# Substitutions in a minibinder against an acyltransferase

The target is an acyltransferase from Phycisphaerae bacterium.

Target sequence: MKCGIRVRVRRSVVIDKPWNVEVDDLVMFGDGAIVNAGEKITIGKRTTISQYAMLITVSGTTESGGKLDVRKEIKIEDDCWVASDAVVLPGSVIEEGVVVGARGCVDGRLPRWKICTGEPAVPRGDRVLYGTT

Starting binder: SASEDELLEFLEDSLDDLREMLEFFDEEDITEPFISMLREVERLLDEIEEDDEEVREIKRELRELMRRIQ

A model of the two together, with the target as the first chain:
């Protein structure tokens, strides 16, 4: 796994195919997070992947249990918070500053500086930048 | 309405998430993102005008977390 400085990864985190994963500075992975990188996953600076969150680049089963490969990259930009038990599906783009609420299911592009929740996760409110006066 | 219950649930979940994350990183490592998230929780709590026990408990948990990182 290519990683920046001060990246924190709990021992219980599972990373499949770490050569497809690139994480920038100060990224944190909480206990039980699953990173399934059949395709490329990039994670920007200061982003947190919280407990038991799942990043999935390859998904799909048919009703018969056959394999239907949806294989698409995941991009998570800077300053995001992907909360506990959230699932990020293939092809998702989580733009800068997004919060994905606990147990949220991300399928698509989430617009910058929004709080997004639900299944599917959709913008519910604006996030305020830290440090504004 | 369900939207107010959903907001309270999001706030409780967010505080639990932040508390668990605090167990594995030093305050020096990732303070800005953590503080930013705490401030978002605080701002959203201020939008709730009710002052019942549930809201008070969430505010107490927020204050405890803010104290631990100071």
């Amino acid at each position: 796994m290519k990683c920046g400085i001060r990246v924190r990864v709990r021992r219980s985190v599972v990373i499949d195919k770490p050569w497809n994963v690139e994480v920038d500075d100060l990224v944190m992975f909480g206990d039980g997070a699953i990173v399934n990188a059949g395709e490329k996953i990039t994670i920007g600076k200061r982003t947190t992947i919280s407990q038991y969150a799942m990043l999935i680049t390859v998904s799909g089963t048919t009703e018969s249990g056959g394999k239907l490969d949806v294989r698409k990259e995941i991009k998570i930009e800077d300053d995001c918070w992907v909360a506990s038990d959230a699932v990020v599906l293939p092809g998702s783009v989580i733009e800068e500053g997004v919060v994905v609420g606990a147990r949220g299911c991300v399928d698509g592009r989430l617009p910058r500086w929004k709080i997004c929740t639900g299944e599917p996760a959709v913008p519910r409110g604006d996030r305020v930048l830290y440090g504004t006066t | 309405s369900a939207s107010e219950d959903e907001l309270l649930e999001f706030l409780e979940d967010s505080l639990d998430d932040l508390r668990e994350m605090l167990e594995f990183f030093d305050e020096e490592d990732i303070t800005e993102p953590f503080i930013s998230m705490l401030r978002e929780v605080e701002r959203l709590l201020d939008e709730i005008e009710e002052d019942d026990e549930e809201v008070r408990e969430i505010k107490r948990e927020l204050r405890e977390l803010m104290r631990r990182i100071q």

All structures and outcomes described here are computed predictions that no measurement has verified.

## M21V

If M21V were made in the starting binder, would binding suffer?

Result: Yes, predicted binding suffers, and the starting design remains the incumbent, the best so far. M21, in the binder's first helix, lies against target M28, G30, T48, S50, Q51 and W81. The mutant cannot be placed reliably, but short, branched valine probably fails to span this patch.

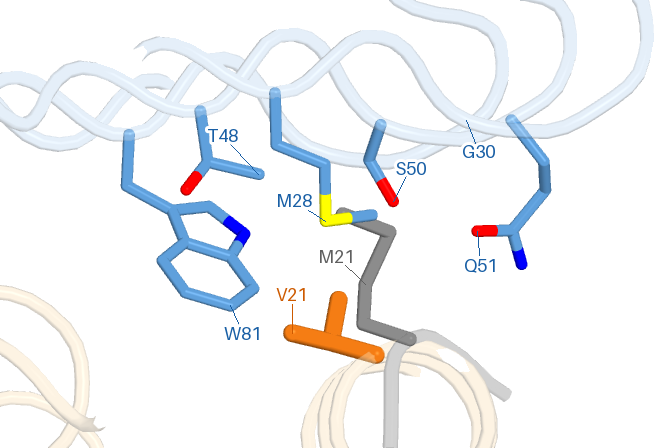
M21V, with the old side chain gray, the new one orange, and target M28, G30, T48, S50, Q51 and W81 blue. The close-ups each come from a single predicted structure, whose polar contacts are dashed; the description keeps to bonds found in a majority of the models.

## F10L and R39Y

Suppose F10L and R39Y were present. Would this become a poorer binder?

Result: Yes, it is predicted to be far poorer. In the incumbent, first-helix F10 covers target V99, G101, I115 and T117, while second-helix R39 rests on target Y130. The mutant has no dependable bound arrangement. Leucine may cover the largely nonpolar patch less fully, though either substitution could be responsible.

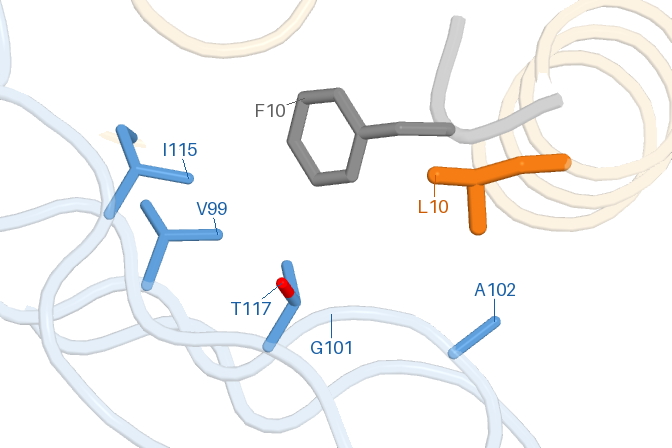
F10L beside target V99, G101, A102, I115 and T117.

## M37Y

What is the expected binding outcome of M37Y relative to the incumbent?

Result: Likely impaired. M37, in the binder's second helix, contacts target V99, and the tyrosine's placement is uncertain. A rigid ring may fit badly where a flexible chain can adapt.

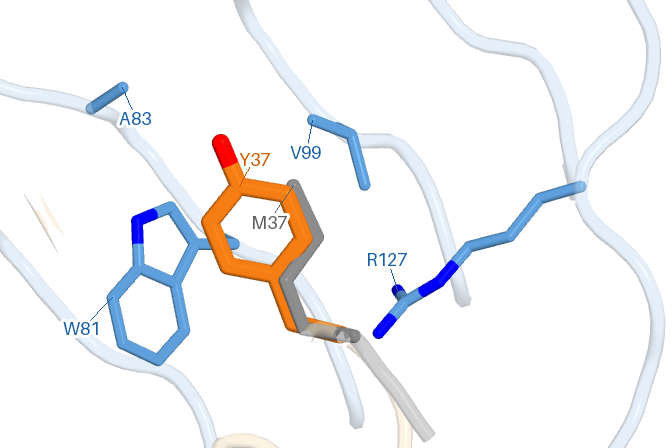
M37Y with target W81, A83, V99 and R127.

## F34Y

Does F34Y strengthen the binder's hold on the target?

Result: No, modelled binding gets weaker. Both phenylalanine and tyrosine at this second-helix position only graze target W81, so the contacts do not explain the cost of the added hydroxyl.

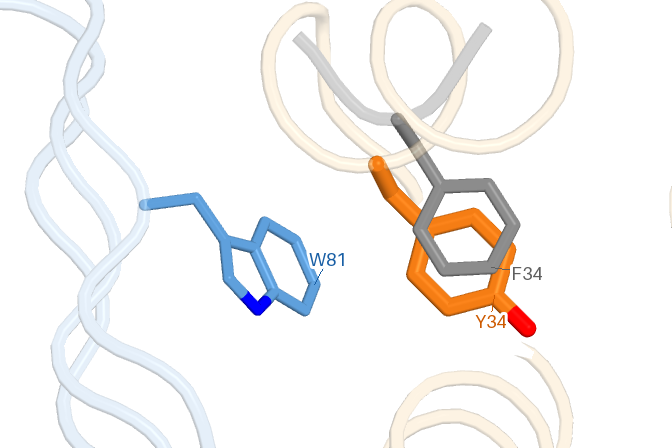
F34Y near target W81.

## D13G and I35P

Which way does affinity move with D13G and I35P?

Result: Predicted affinity moves sharply downward. Binder D13, in the first helix, touches target A102 and forms a salt bridge with target R103, whereas second-helix I35 has no consistent target contact. The mutant's placement is unresolved. Glycine removes the charge, and both glycine and proline tend to destabilize helices, so either could contribute.

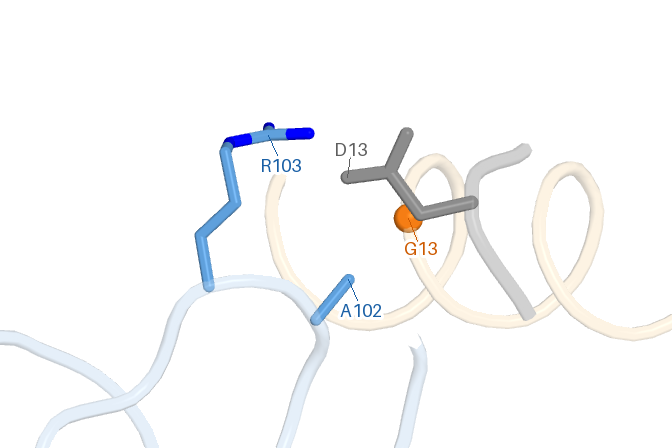
D13G beside target A102 and R103.

## E20N and E40F

If E20N and E40F were made, would binding suffer?

Result: No, predicted binding improves greatly, and this mutant becomes the incumbent. In the binder's second helix, E40 rests on target R127 and hydrogen-bonds to the backbone of target V128. F40 instead nestles among target W81, V99, I115 and R127, a largely hydrophobic setting suited to a ring. First-helix position 20 only brushes target Q51 before and after. E40F therefore seems the likelier cause, but neither substitution is tested alone.

Elsewhere, binder S14 gains contact with target W81, binder D17 adds a backbone hydrogen bond to target Q51, and binder M37 shifts from target V99 to T48. Binder M21 leaves target W81, and binder R43 loses its hydrogen bond to the backbone of target D126.

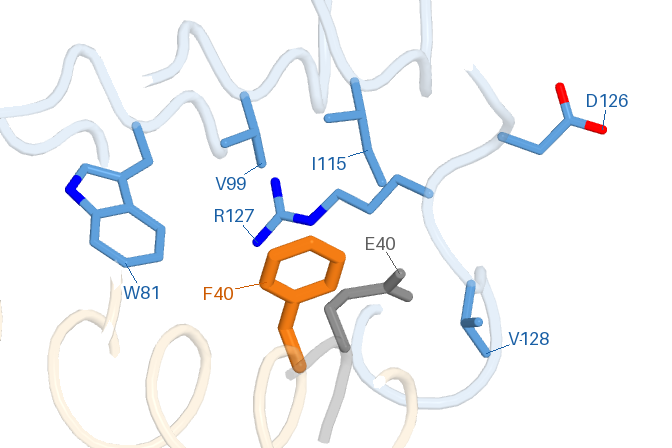
E40F among target W81, V99, I115, D126, R127 and V128.

## D17L

Suppose the incumbent carried D17L. Would it become a poorer binder?

Result: Yes, a much poorer one is expected. From the binder's first helix, D17 hydrogen-bonds to target S50, W81 and S84, and through its backbone to Q51. No reliable complex emerges for the mutant. Leucine's side chain cannot form hydrogen bonds, which probably leaves this polar cluster unsatisfied.

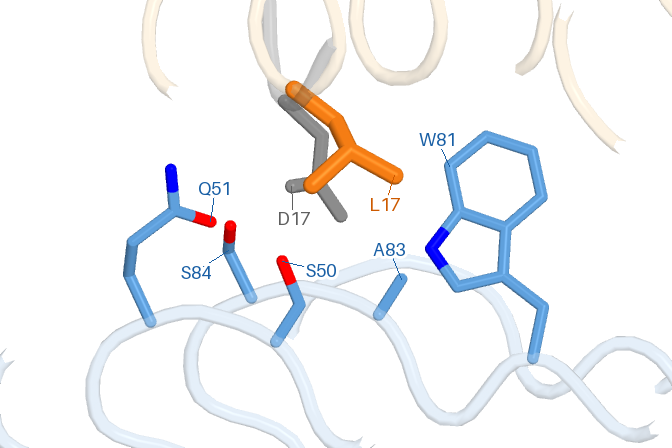
D17L laid onto the earlier design's pose, with target S50, Q51, W81, A83 and S84.

## L18I and M37W

How should binding with L18I and M37W compare with the incumbent's?

Result: It is predicted to be severely impaired. Binder L18 and M37 meet target W81 from different helices, and M37 also touches target T48. The mutant's contacts are uncertain. Crowding by tryptophan would agree with M37Y, but isoleucine's altered branching may also matter.

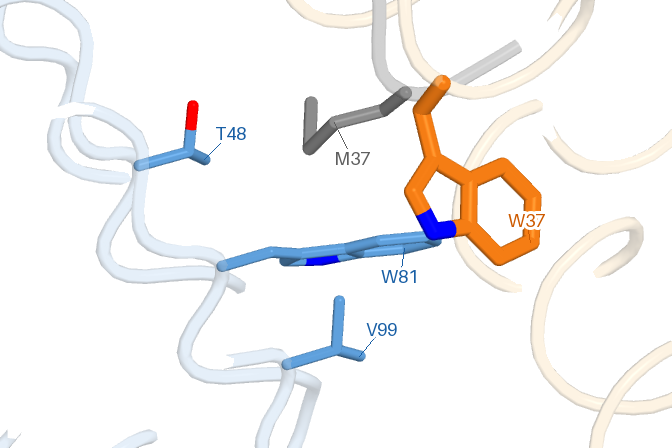
M37W laid onto the earlier design's pose, with target T48, W81 and V99.

## S14K and L44Y

Do S14K and L44Y strengthen the binder's hold?

Result: No, computed binding gets far weaker. The binder's first-helix S14 sits against target W81, while second-helix L44 scarcely reaches target I115. The mutant finds no convincing position on the target. Both replacements are larger and might crowd the interface, but their effects cannot be separated.

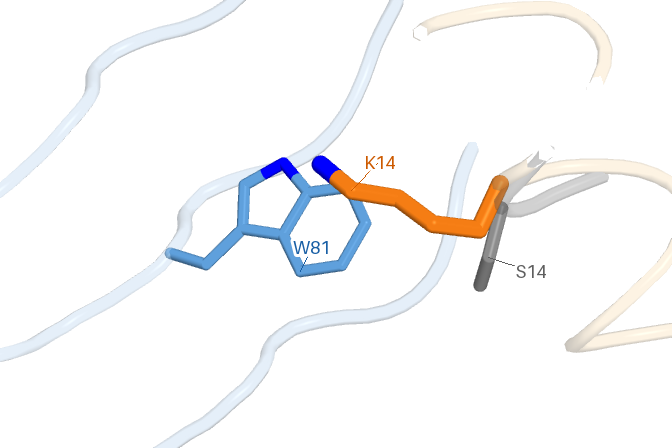
S14K laid onto the earlier design's pose, beside target W81.

## F24Q

In which direction does affinity move with F24Q?

Result: Upward in the prediction, making this mutant the incumbent. At the end of the binder's first helix, F24 leans on target R10 and makes a backbone hydrogen bond to it. Q24 keeps both interactions, touches target D31, and hydrogen-bonds to target Q51 and the D31 backbone. An amide apparently suits these polar neighbours better than a ring. Binder M21 also picks up contacts with target M28 and S50, as does binder F25 with target R8.

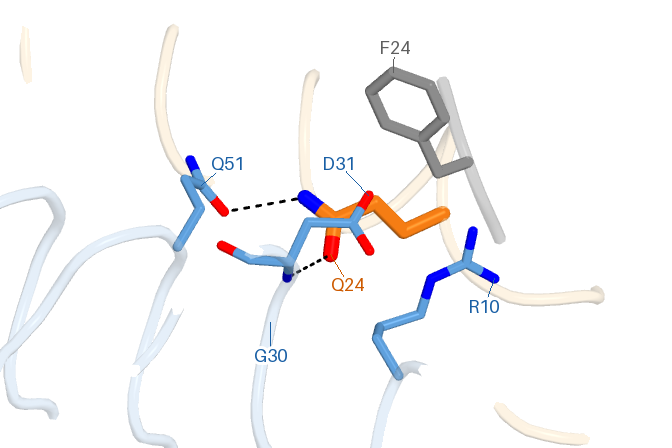
F24Q among target R10, G30, D31 and Q51.

## M37Q

If M37Q were made, would binding suffer?

Result: No, it is predicted to hold steady, and the incumbent stays. Binder M37 lies against target T48 and W81; glutamine keeps the W81 contact and hydrogen-bonds to T48. That bond may just offset the cost of burying a polar group.

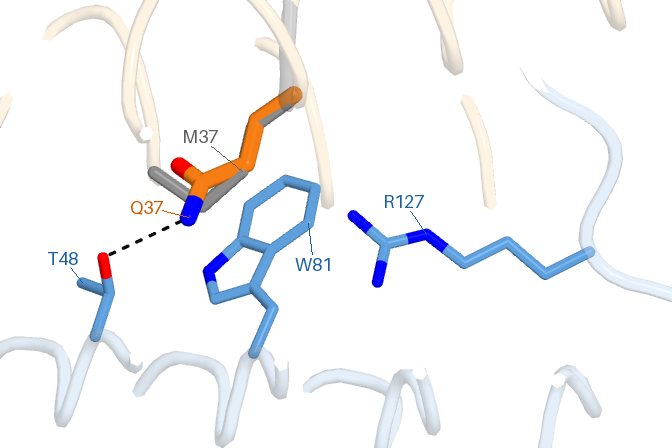
M37Q with target T48, W81 and R127.

## D13R and M21Q

Suppose D13R and M21Q were present. Would the binder be poorer?

Result: Yes, far poorer in the model. Binder R13 still touches target A102, but puts a positive charge beside target R103 where there was a salt bridge. Binder Q21 only skims the surface where methionine meets target M28 and S50. Binder D17 also loses hydrogen bonds to target Q51 and S84. Repulsion and looser packing are both plausible causes.

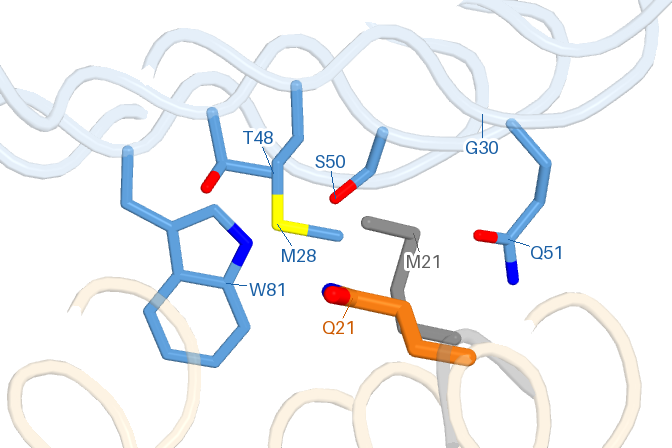
M21Q with target M28, G30, T48, S50, Q51 and W81.

## L7K

What binding outcome is expected for L7K relative to the incumbent?

Result: Binding is expected to be greatly impaired. Neither residue at this first-helix position contacts the target consistently. Binder D17 gains a hydrogen bond to target Q51, but binder F40 loses contact with target W81. The effect appears indirect, perhaps because lysine disturbs the binder's own hydrophobic packing.

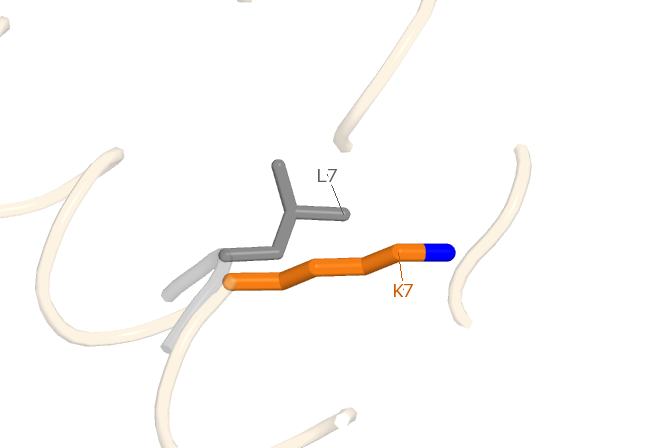
L7K, with no target residue close enough to be drawn.

## A2M

Does A2M strengthen the binder's hold on the target?

Result: Yes, it strengthens predicted binding, and the mutant becomes the incumbent. A2, in the binder's N-terminal loop, has no lasting target contact, whereas M2 reaches target I115 and R124. The long nonpolar chain probably extends the buried surface.

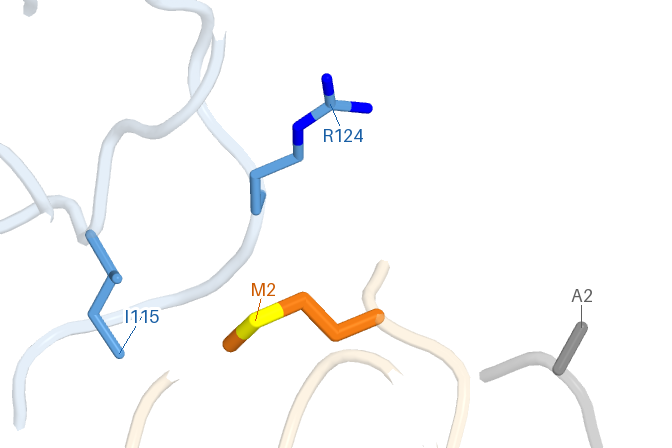
A2M with target I115 and R124, the old binder laid onto the new pose.

## M37Q in the A2M background

Which way does affinity move with M37Q, now that the binder carries M2?

Result: Predicted affinity stays roughly put, and the incumbent keeps M37. Glutamine again trades packing against target T48 for a hydrogen bond while staying against target W81, and binder F25 loses contact with target G30. A slender, flexible shape seems to matter more here than polarity.

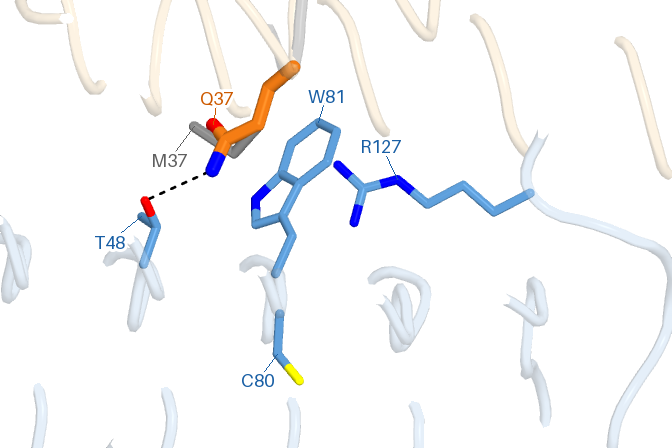
M37Q with target T48, C80, W81 and R127.

## P33I

If P33I were made, would binding suffer?

Result: No, modelled binding is about the same, so the incumbent stands. Early in the binder's second helix, P33 touches target R46; isoleucine keeps this and adds target M28. Binder I30 and F34 also reach target M28, and binder M21 reaches target G30. However, binder V41 and R43 leave target W81 and Y130, respectively, so gains and losses may cancel.

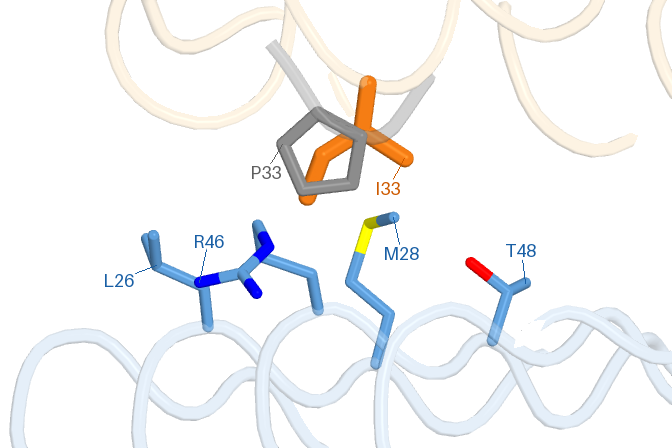
P33I near target L26, M28, R46 and T48.

## I30S

Suppose I30S were present. Would this become a poorer binder?

Result: Yes, it is predicted to be poorer. I30, in the loop after the binder's first helix, has no stable target contact, and serine merely grazes target R6. Binder P33 and F34 gain contact with target M28, while binder M21 trades it for target G30. Binder P33 and V41 lose target R46 and W81, respectively. Isoleucine may help hold the helices in position.

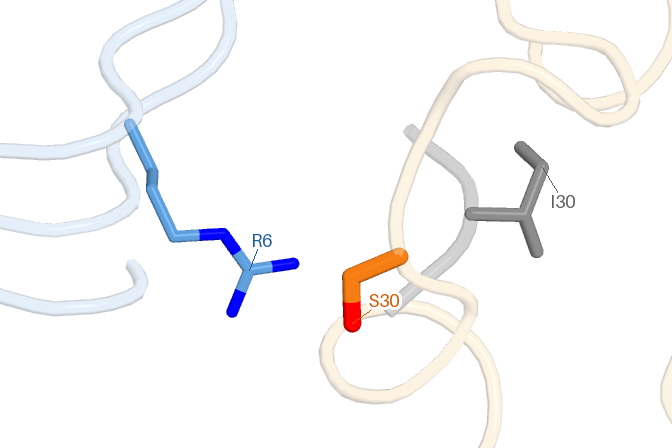
I30S near target R6.

## The overall best design

The best design carries A2M, E20N, F24Q and E40F. It is predicted to bind far better than the starting design, with a confidently modelled interface.

Final sequence: SMSEDELLEFLEDSLDDLRNMLEQFDEEDITEPFISMLRFVERLLDEIEEDDEEVREIKRELRELMRRIQ

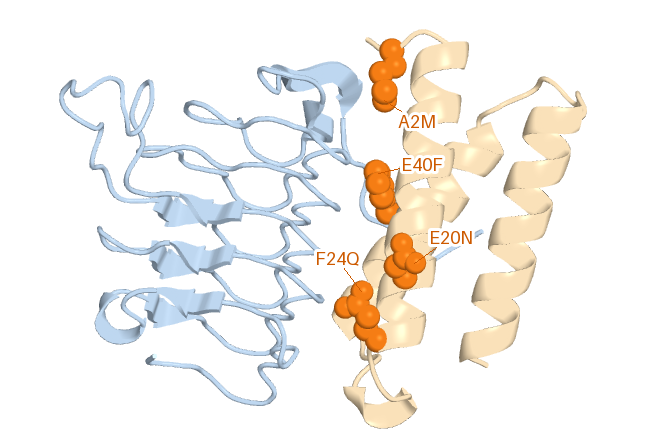
The whole final complex, with the target pale blue, the binder pale orange and side chains that differ from the start as orange spheres.

## What this target wants from a binder

The predictions favor hydrophobic coverage of target W81, V99 and I115, supplied by binder rings at positions 10 and 40 and supported by M2, L18 and V41. They prefer methionine to valine at binder position 21, and a flexible methionine or glutamine to a ring at 37.

Among polar contacts, they favor binder D17 hydrogen-bonding to target S50, W81 and S84, an acidic residue at 13 facing target R103, and glutamine at 24 reaching target D31 and Q51.

They disfavor leucine at binder position 17, tyrosine at 34, and polar replacements for L7 or I30, even though those two lack steady target contacts. On the weaker evidence of paired substitutions, they also argue against glycine or positive charge at 13, bulkier residues at 14 and 44, and proline at 35.